# Side-chain changes in a minibinder against a Bacteroidota ATP diphosphatase

The site on this Bacteroidota ATP diphosphatase poses a problem of mixed chemistry: a binder must cover aromatic and aliphatic side chains spread over several helices while accommodating the charged groups among them. The binder here has 77 residues in three helices. All structures and effects are computed predictions, and none has been confirmed by experiment.

Target, possibly one domain of the enzyme: MGGVPVSLPALVKAMRIQEKARGAGFDWENKAQVWEKVEEELEEFKSEYQLKEEQAINQEKATAEFGDLLFSLINFARFIDINPEEALEKTNLKFIKRFKYLEQEAGKTGKSLAQMTLAEMDVYWEQAKKEF

Starting binder: SNMSPLAQFLFRRMMEALFDLVEDMKEAAEKGEISEETAERFGSALEILMEMFAKLMSGGSSDEDLEEWLRELMESS

Computed backbone of the complex, before any changes:
């Protein structure tokens, strides 16, 4: 993963190259095995997330683990015939709605998001989760 | 490392969004069929997570860069 913005098509291409490097025989035939991999990667990420809530995030490790989880999700999608490259326009996702709420609340106090503390952002985020 | 409060917040929210995506896919799989609507949400969520990942992990991203990206993301939705 480079420091340049990554798009979904670029990530998918990189994952195809990685699959070929593994010898093409890694074919993801077993749905349960592929899904188990997703759950394993999620649990590793949850463990790292929980251990780091009060500590600085190890960026190199987080990059590797997040990438692995994304890779497993894309592979699972392909295995069950979901085509992530048939991108649709972004929709009203919970994530985006919650950020809009957070930005609106920050604006009421005259602050940008960068001017807020973690505690302040967390309060508004938890409020947003109740609505969206 | 030396992530700003904003970058740390966004990273945690990215992780939460990823957890939610996995749960949504698990529920869809348990129902035995992935609807076109679920597939659309899956693709959109993945695209946003990939963009967040790239922005947070690109190295040298300032809080100003992150705020600008967030505005662009919210305007595109």
């Amino acid at each position: 993963m480079g420091g340049v913005p990554v798009s979904l098509p670029a990530l998918v291409k990189a994952m195809r190259i990685q699959e070929k490097a593994r010898g093409a025989g890694f074919d993801w035939e077993n749905k349960a095995q592929v899904w188990e991999k997703v759950e394993e990667e999620l649990e590793e990420f949850k463990s790292e997330y929980q251990l780091k809530e009060e500590q600085a995030i190890n960026q190199e490790k987080a990059t590797a683990e997040f990438g692995d989880l994304l890779f497993s999700l894309i592979n699972f999608a392909r295995f069950i015939d979901i085509n992530p490259e048939e991108a649709l326009e972004k929709t009203n996702l919970k994530f985006i709605k919650r950020f809009k709420y957070l930005e609106q609340e920050a604006g009421k106090t005259g602050k940008s998001l960068a001017q807020m503390t973690l505690a302040e952002m967390d309060v508004y985020w938890e409020q947003a989760k109740k609505e969206f | 490392s030396n992530m700003s409060p904003l970058a740390q917040f966004l990273f945690r929210r990215m992780m939460e969004a990823l957890f939610d995506l996995v749960e949504d896919m698990k529920e869809a799989a348990e129902k035995g069929e992935i609807s076109e609507e679920t597939a659309e949400r899956f693709g959109s969520a993945l695209e946003i997570l990939m963009e967040m990942f790239a922005k947070l992990m690109s190295g040298g991203s300032s809080d100003e860069d992150l705020e600008e990206w967030l505005r662009e993301l919210m305007e595109s939705s």

Each design is built on, and compared with, the best so far, called the reference. Changes always refer to binder residues.

## P5V, M50L and R71Y

Binder P5 grazes target M116, L118 and M121, M50 lies against target S7, L8 and L70, and R71 has no steady partner. Predicted binding is weaker. V5 reaches target T117 and L118, but L50 and Y71 make only glancing contacts. Branched leucine may fill the space less well than flexible methionine.

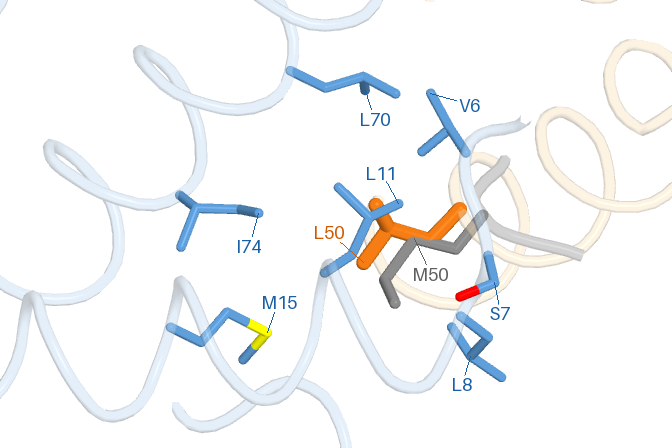
M50L near target S7, L8 and L70, with the old side chain gray, the new one orange and target residues blue. In every panel, a dashed line is a polar contact in that particular model; only those that persist from model to model count as bonds in the text.

## E67G and L73N

Binder E67 hydrogen-bonds to target S112 and the backbone of L113 and A114, while L73 rests on target K90 and I96. The modelled interface deteriorates sharply, leaving no reliable binding arrangement. Glycine cannot make those side-chain bonds and asparagine replaces a nonpolar surface, so either could be responsible.

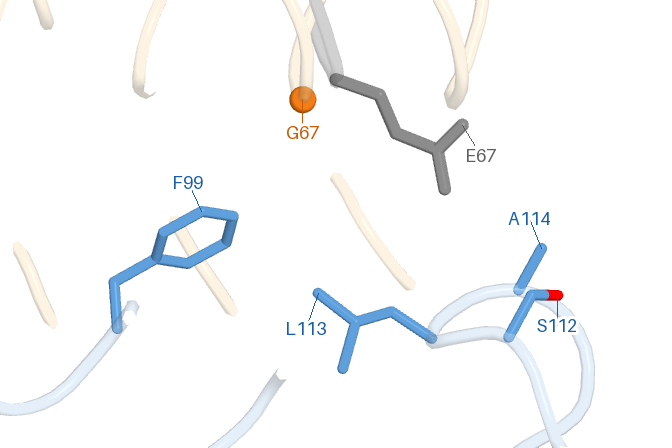
E67G beside target S112, L113 and A114.

## K26R and A29L

Binder K26 touches target W35 and forms a salt bridge with target E39, while A29 has no lasting contact. The modelled interface improves, and this design becomes the reference. R26 keeps the salt bridge, and L29 reaches target W35 and F76. Leucine plausibly covers aromatic surface that alanine is too short to reach, though the changes are not tested separately.

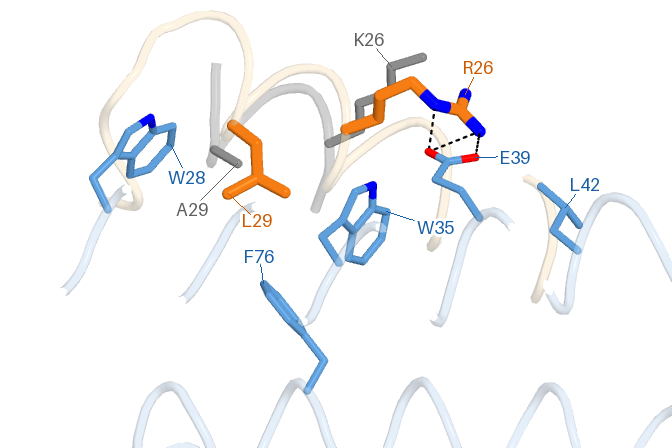
K26R and A29L with target W35, E39 and F76.

## E47D and S77E

Binder E47 contacts target P84, and S77 contacts target K90, T91 and I96. Predicted binding is essentially unchanged, so the reference stays. D47 adds a salt bridge to target K90, whereas E77 only brushes target L88 and T91. The gain and loss may cancel.

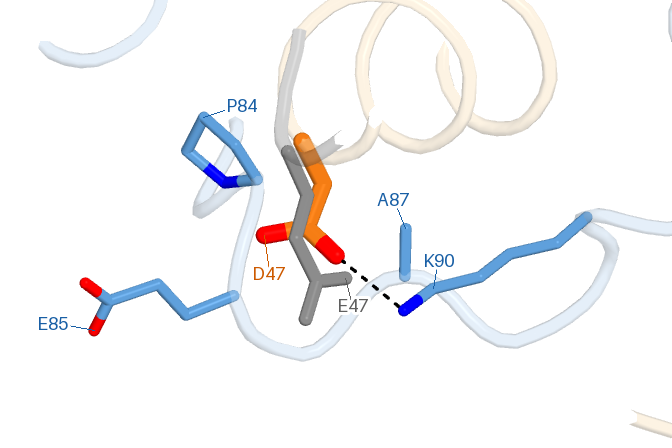
E47D near target P84 and K90.

## M3S and D63W

Binder M3 skims target Q59, and D63 sits against target A114. The pair is expected to hurt badly, and the model cannot place the binder confidently. A bulky indole might crowd the target near A114, but no contacts are available to confirm this.

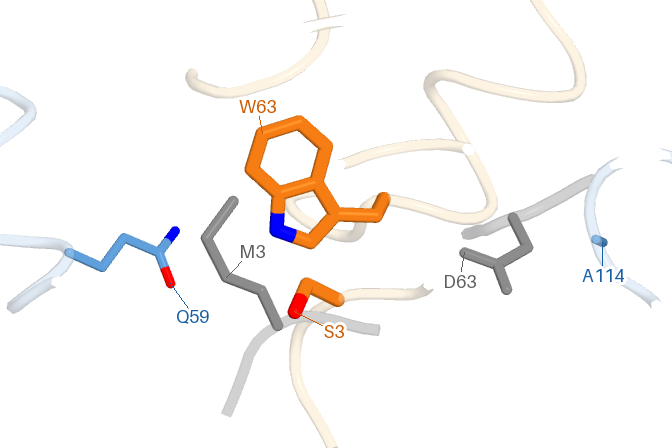
D63W and M3S, overlaid on the earlier pose, with target A114 and Q59.

## L6I, A17D and L73V

Binder L6 touches target A114, A17 lies on target F95, and L73 now only grazes target K90. Predicted binding is much weaker. I6 meets target L113 and A114, V73 meets target I96, and D17 pairs with target R98, but binder F9 and R13 lose target F99. A carboxylate beside the phenyl ring of target F95 may cost more than its salt bridge returns.

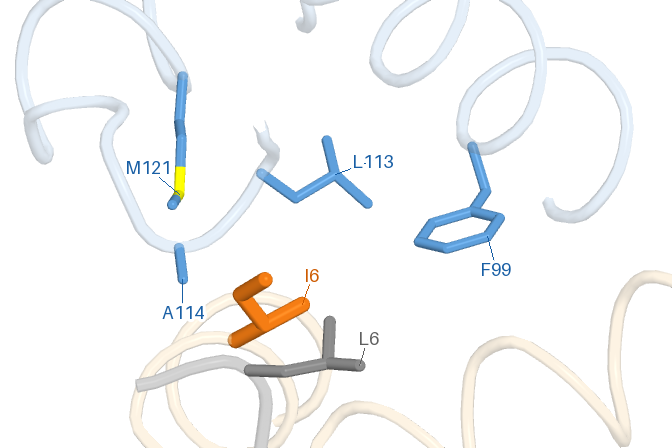
L6I among target F99, L113, A114 and M121.

## A39R, E47R and I48L

Binder A39 contacts target I82, E47 contacts target P84, and I48 lies across target K90, L93, F95 and I96. Together the changes are predicted to strengthen binding, and the reference now carries them. R39 hydrogen-bonds to the backbone of target I80 and D81, R47 to that of target E85, and L48 rests on target N92 and F95. Arginine probably suits this acidic stretch, where its long side chain can reach backbone carbonyls, but no change can be credited alone.

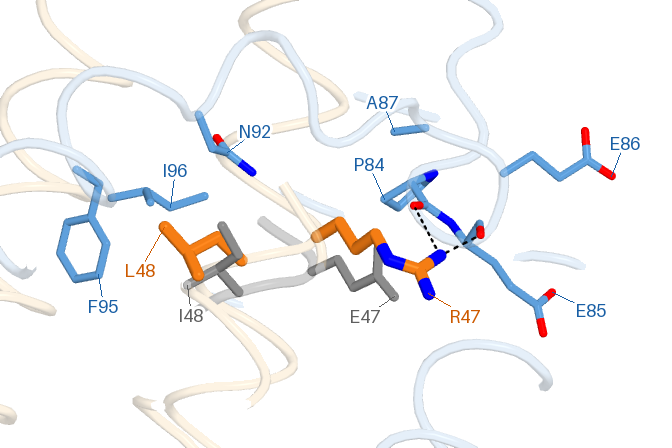
E47R and I48L near target P84, E85, N92 and F95.

## R12L, F19V and E67Q

Binder R12 touches target L118 and pairs with target D122, F19 covers target L42, F45 and L51, and E67 bonds to target S112, L113 and A114. The modelled interface is about as good as before, and the reference stands. L12 loses the salt bridge, V19 retains target L42 and F45, and Q67 keeps a backbone hydrogen bond to target A114. Glutamine matches glutamate in length, which may explain why it is tolerated.

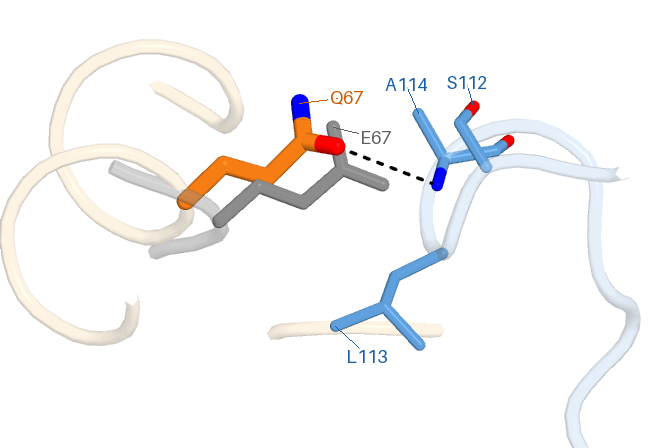
E67Q beside target S112, L113 and A114.

## R26L, I34Y and S44W

Binder R26 pairs with target E39, I34 touches target W28, and S44 hydrogen-bonds to target L88, T91 and N92. These changes are expected to hurt. L26 moves onto target W35, Y34 onto target I80, and W44 onto target K90, T91 and L93. The new packing apparently fails to repay the lost salt bridge or accommodate the larger rings.

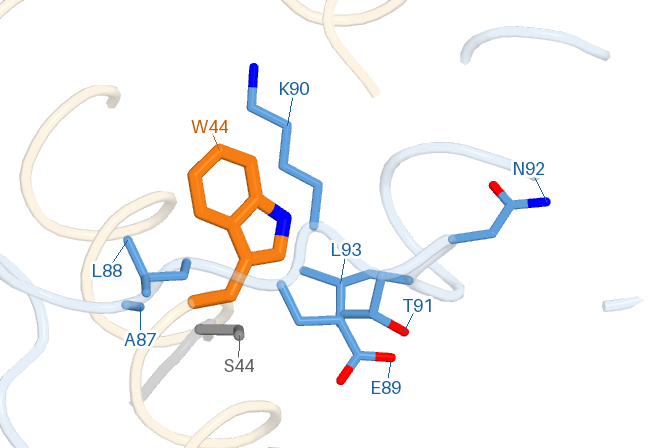
S44W against target residues A87 to L93.

## R12N and R26Y

In the reference, binder R12 and R26 form salt bridges with target D122 and E39, respectively. The modelled interface deteriorates. N12 only brushes target L118, Y26 finds no steady partner, and binder F9 and L10 lose target F99. Since R12L was tolerated in an earlier combination, position 26 is the likelier cause.

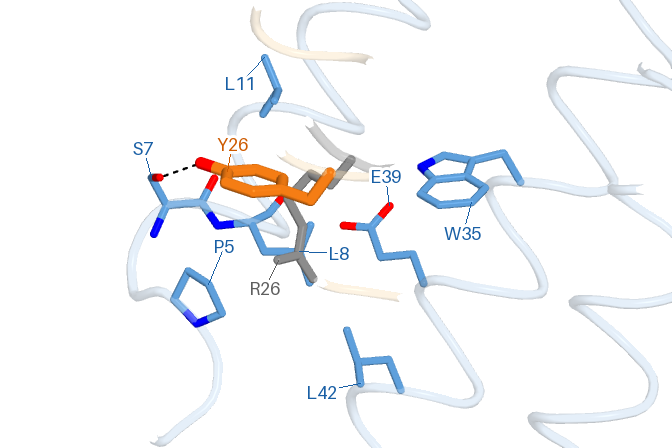
R26Y with target W35, E39 and L42.

## M15F, L18G and S44A

Binder M15 contacts target F45, L51 and F66, L18 contacts target F66, L69 and L73, and S44 bonds to target L88, T91 and N92. Predicted binding is stronger, making this the new reference. F15 sits among target F45, Y49, A62 and F66, G18 hardly reaches target F66, and A44 rests on target L93. A phenyl ring plausibly suits this aromatic cluster and glycine may make room for it, although neither is tested alone. The serine's hydrogen bonds appear dispensable.

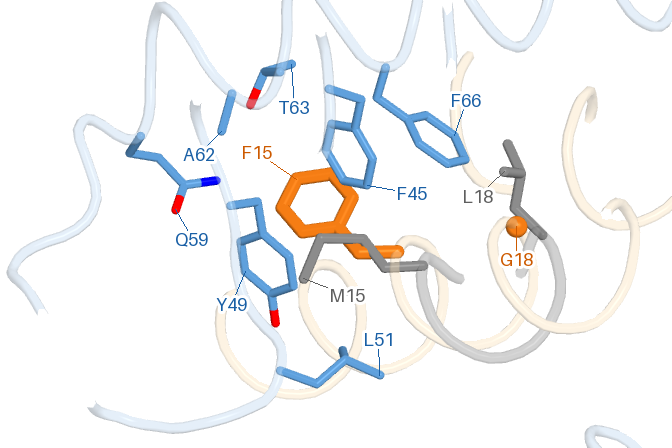
M15F and L18G near target F45, Y49, A62 and F66.

## F53Y, S58N and E68R

Binder F53 lies on target T63, F66, G67 and L70, while S58 and E68 have no stable partners. Predicted binding hardly moves, and the changes are dropped. Y53 preserves the ring contacts and adds a hydrogen bond to the target T63 backbone, without evident benefit. N58 and R68 remain unengaged.

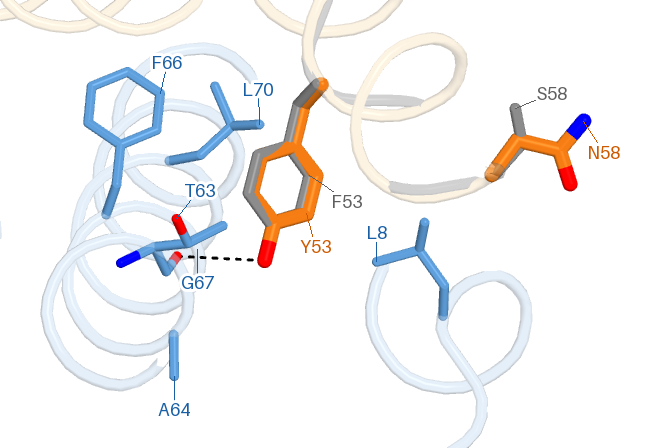
F53Y and S58N with target T63, F66, G67 and L70.

## F11M and F53Y

Binder F11 touches target T63, and F53 spans target T63, F66, G67 and L70. The modelled interface holds level, leaving the reference in place. M11 keeps target T63, while Y53 repeats its backbone bond and reaches target V4. Position 11 seems not to need a ring.

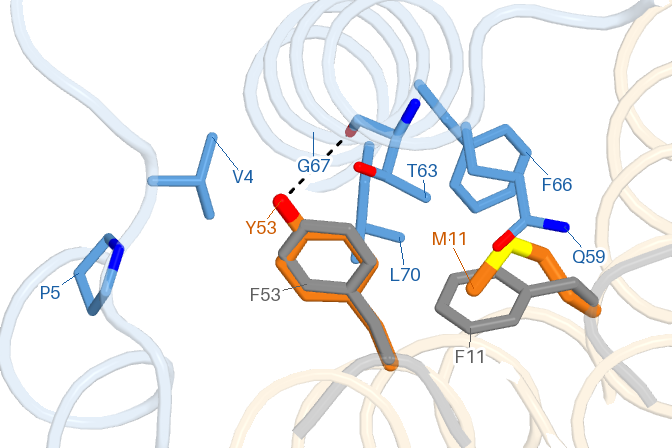
F53Y and F11M near target V4, T63, F66 and L70.

## F9V, L10V and R26Y

Binder F9 nestles among target L102, L118, M121 and W125, L10 has no steady contact, and R26 pairs with target E39. The combination is predicted to weaken binding severely, and no dependable complex emerges. Valine probably underfills the pocket around position 9, compounding removal of the salt bridge.

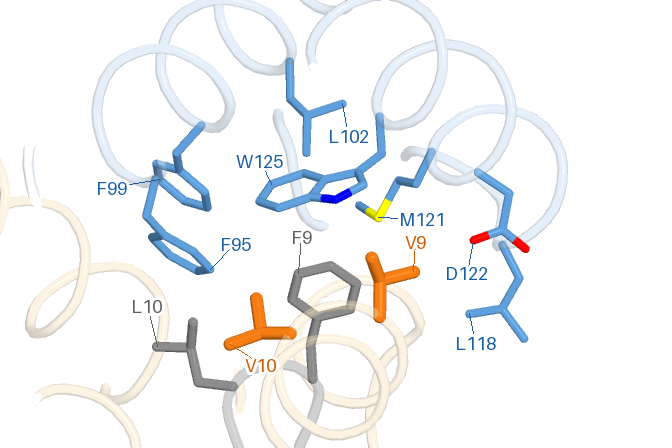
F9V and L10V near target F99, L102, L118, M121 and W125.

## A45G and E72R

Binder A45 grazes target L93, and E72 has no consistent partner. No appreciable effect on binding is predicted, so neither change is kept. G45 and R72 behave like their predecessors, as fits positions on the margin of the interface.

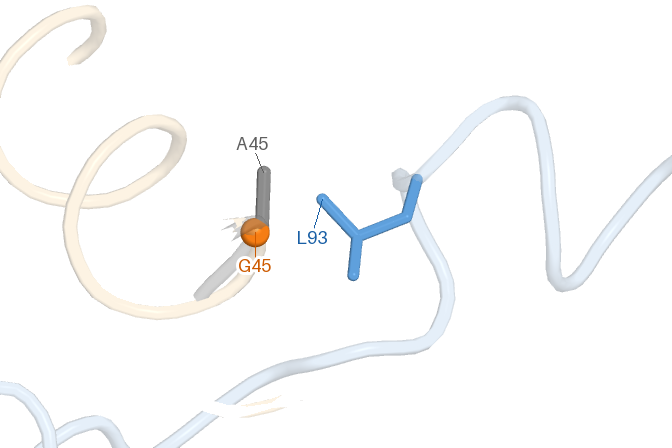
A45G beside target L93.

## F53Y and E72R

Binder F53 covers target T63, F66, G67 and L70, and E72 lacks a steady contact. Predicted binding stays about the same, as does the reference. Y53 again bonds to the target T63 backbone, and R72 stays free. The hydroxyl's bond may merely offset the cost of removing it from water.

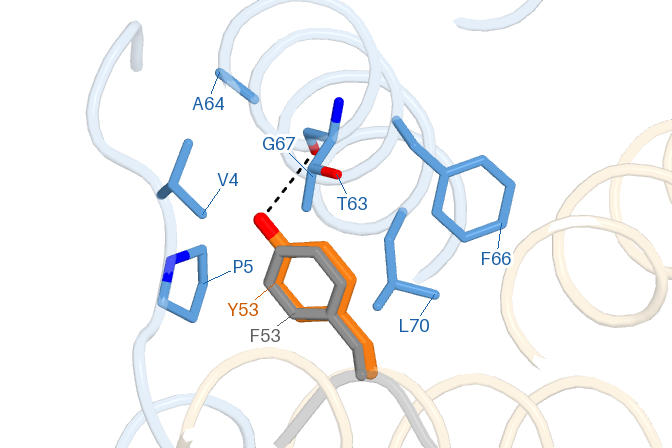
F53Y with target T63, F66, G67 and L70.

## F11Y, D20H and L70R

Binder F11 contacts target T63, D20 pairs with target R98, and L70 rests on target F99. The modelled interface deteriorates greatly, and the binder's position becomes uncertain. Putting a charge on a nonpolar contact and removing a salt bridge are both plausible causes.

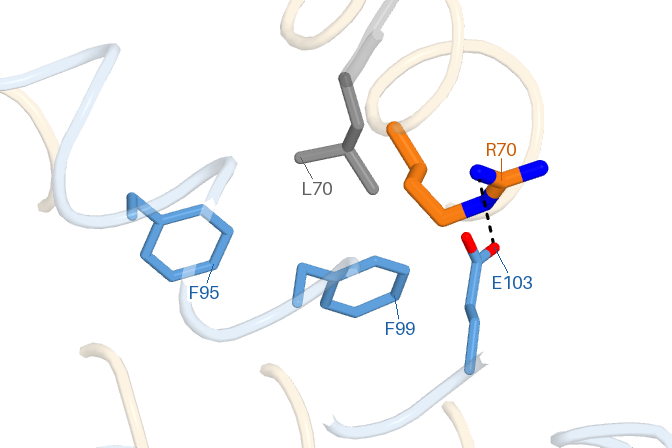
L70R near target F95, F99 and E103.

## L29Y and F53L

Binder L29 contacts target W35 and F76, and F53 lies over target T63, F66, G67 and L70. Predicted binding is far weaker, with no trustworthy placement. Leucine may cover the flat surface at target G67 less well than a ring, or tyrosine may be too large at position 29.

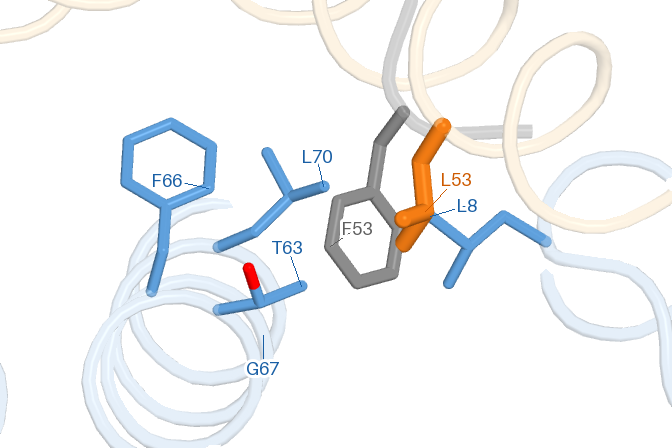
F53L, overlaid on the earlier pose, with target T63, F66, G67 and L70.

## L10W, A44F and E67N

Binder L10 has no steady partner, A44 touches target L93, and E67 bonds to the backbone of target L113 and A114. The set is expected to hurt severely, and the model settles on no convincing complex. The new rings may crowd the interface, and asparagine may fall short of the backbone that glutamate and glutamine reach.

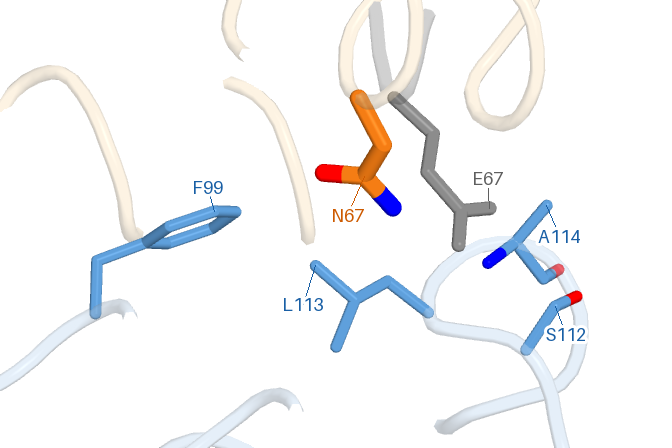
E67N, overlaid on the earlier pose, beside target S112, L113 and A114.

## What the predictions favor

The best design overall carries M15F, L18G, K26R, A29L, A39R, S44A, E47R and I48L. Its interface is modelled with confidence, and its predicted binding is much stronger than that of the starting binder.

Final binder: SNMSPLAQFLFRRMFEAGFDLVEDMREALEKGEISEETRERFGAALRLLMEMFAKLMSGGSSDEDLEEWLRELMESS

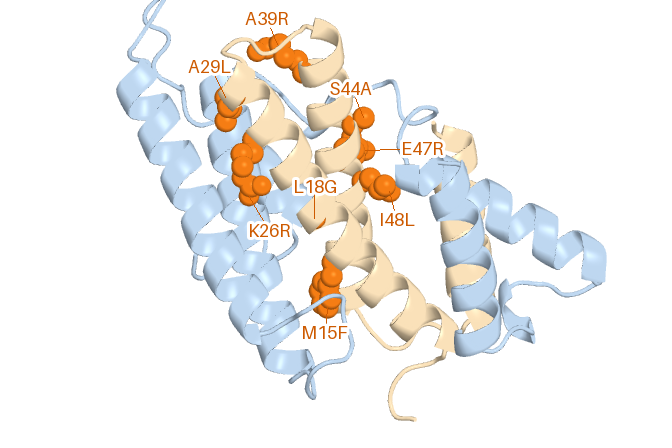
The final complex, with the target pale blue, the binder pale orange and side chains that differ from the start as orange spheres.

The predictions favor a broad nonpolar face. Binder aromatic rings belong at position 9, against target L102, M121 and W125; at 15, against target F45, Y49 and F66; and at 53, over target G67, where phenylalanine and tyrosine perform alike. Leucines at binder positions 29, 48 and 70 cover target W35 and F76, F95, and F99, respectively, while small residues serve at binder positions 18 and 44.

Around this face, the models favor binder arginines at 26, paired with target E39, and at 39 and 47, bonded to the target backbone at I80, D81 and E85. Binder position 67 appears to need the reach of glutamate or glutamine toward the target A114 backbone.

Designs fare worse in the predictions when they shrink binder positions 9, 53 or 67, put bulky rings at 44 or 63, place charge at 17 or 70, or give up the salt bridge at 26. Each of these occurs alongside other changes, so the individual preferences remain inferences.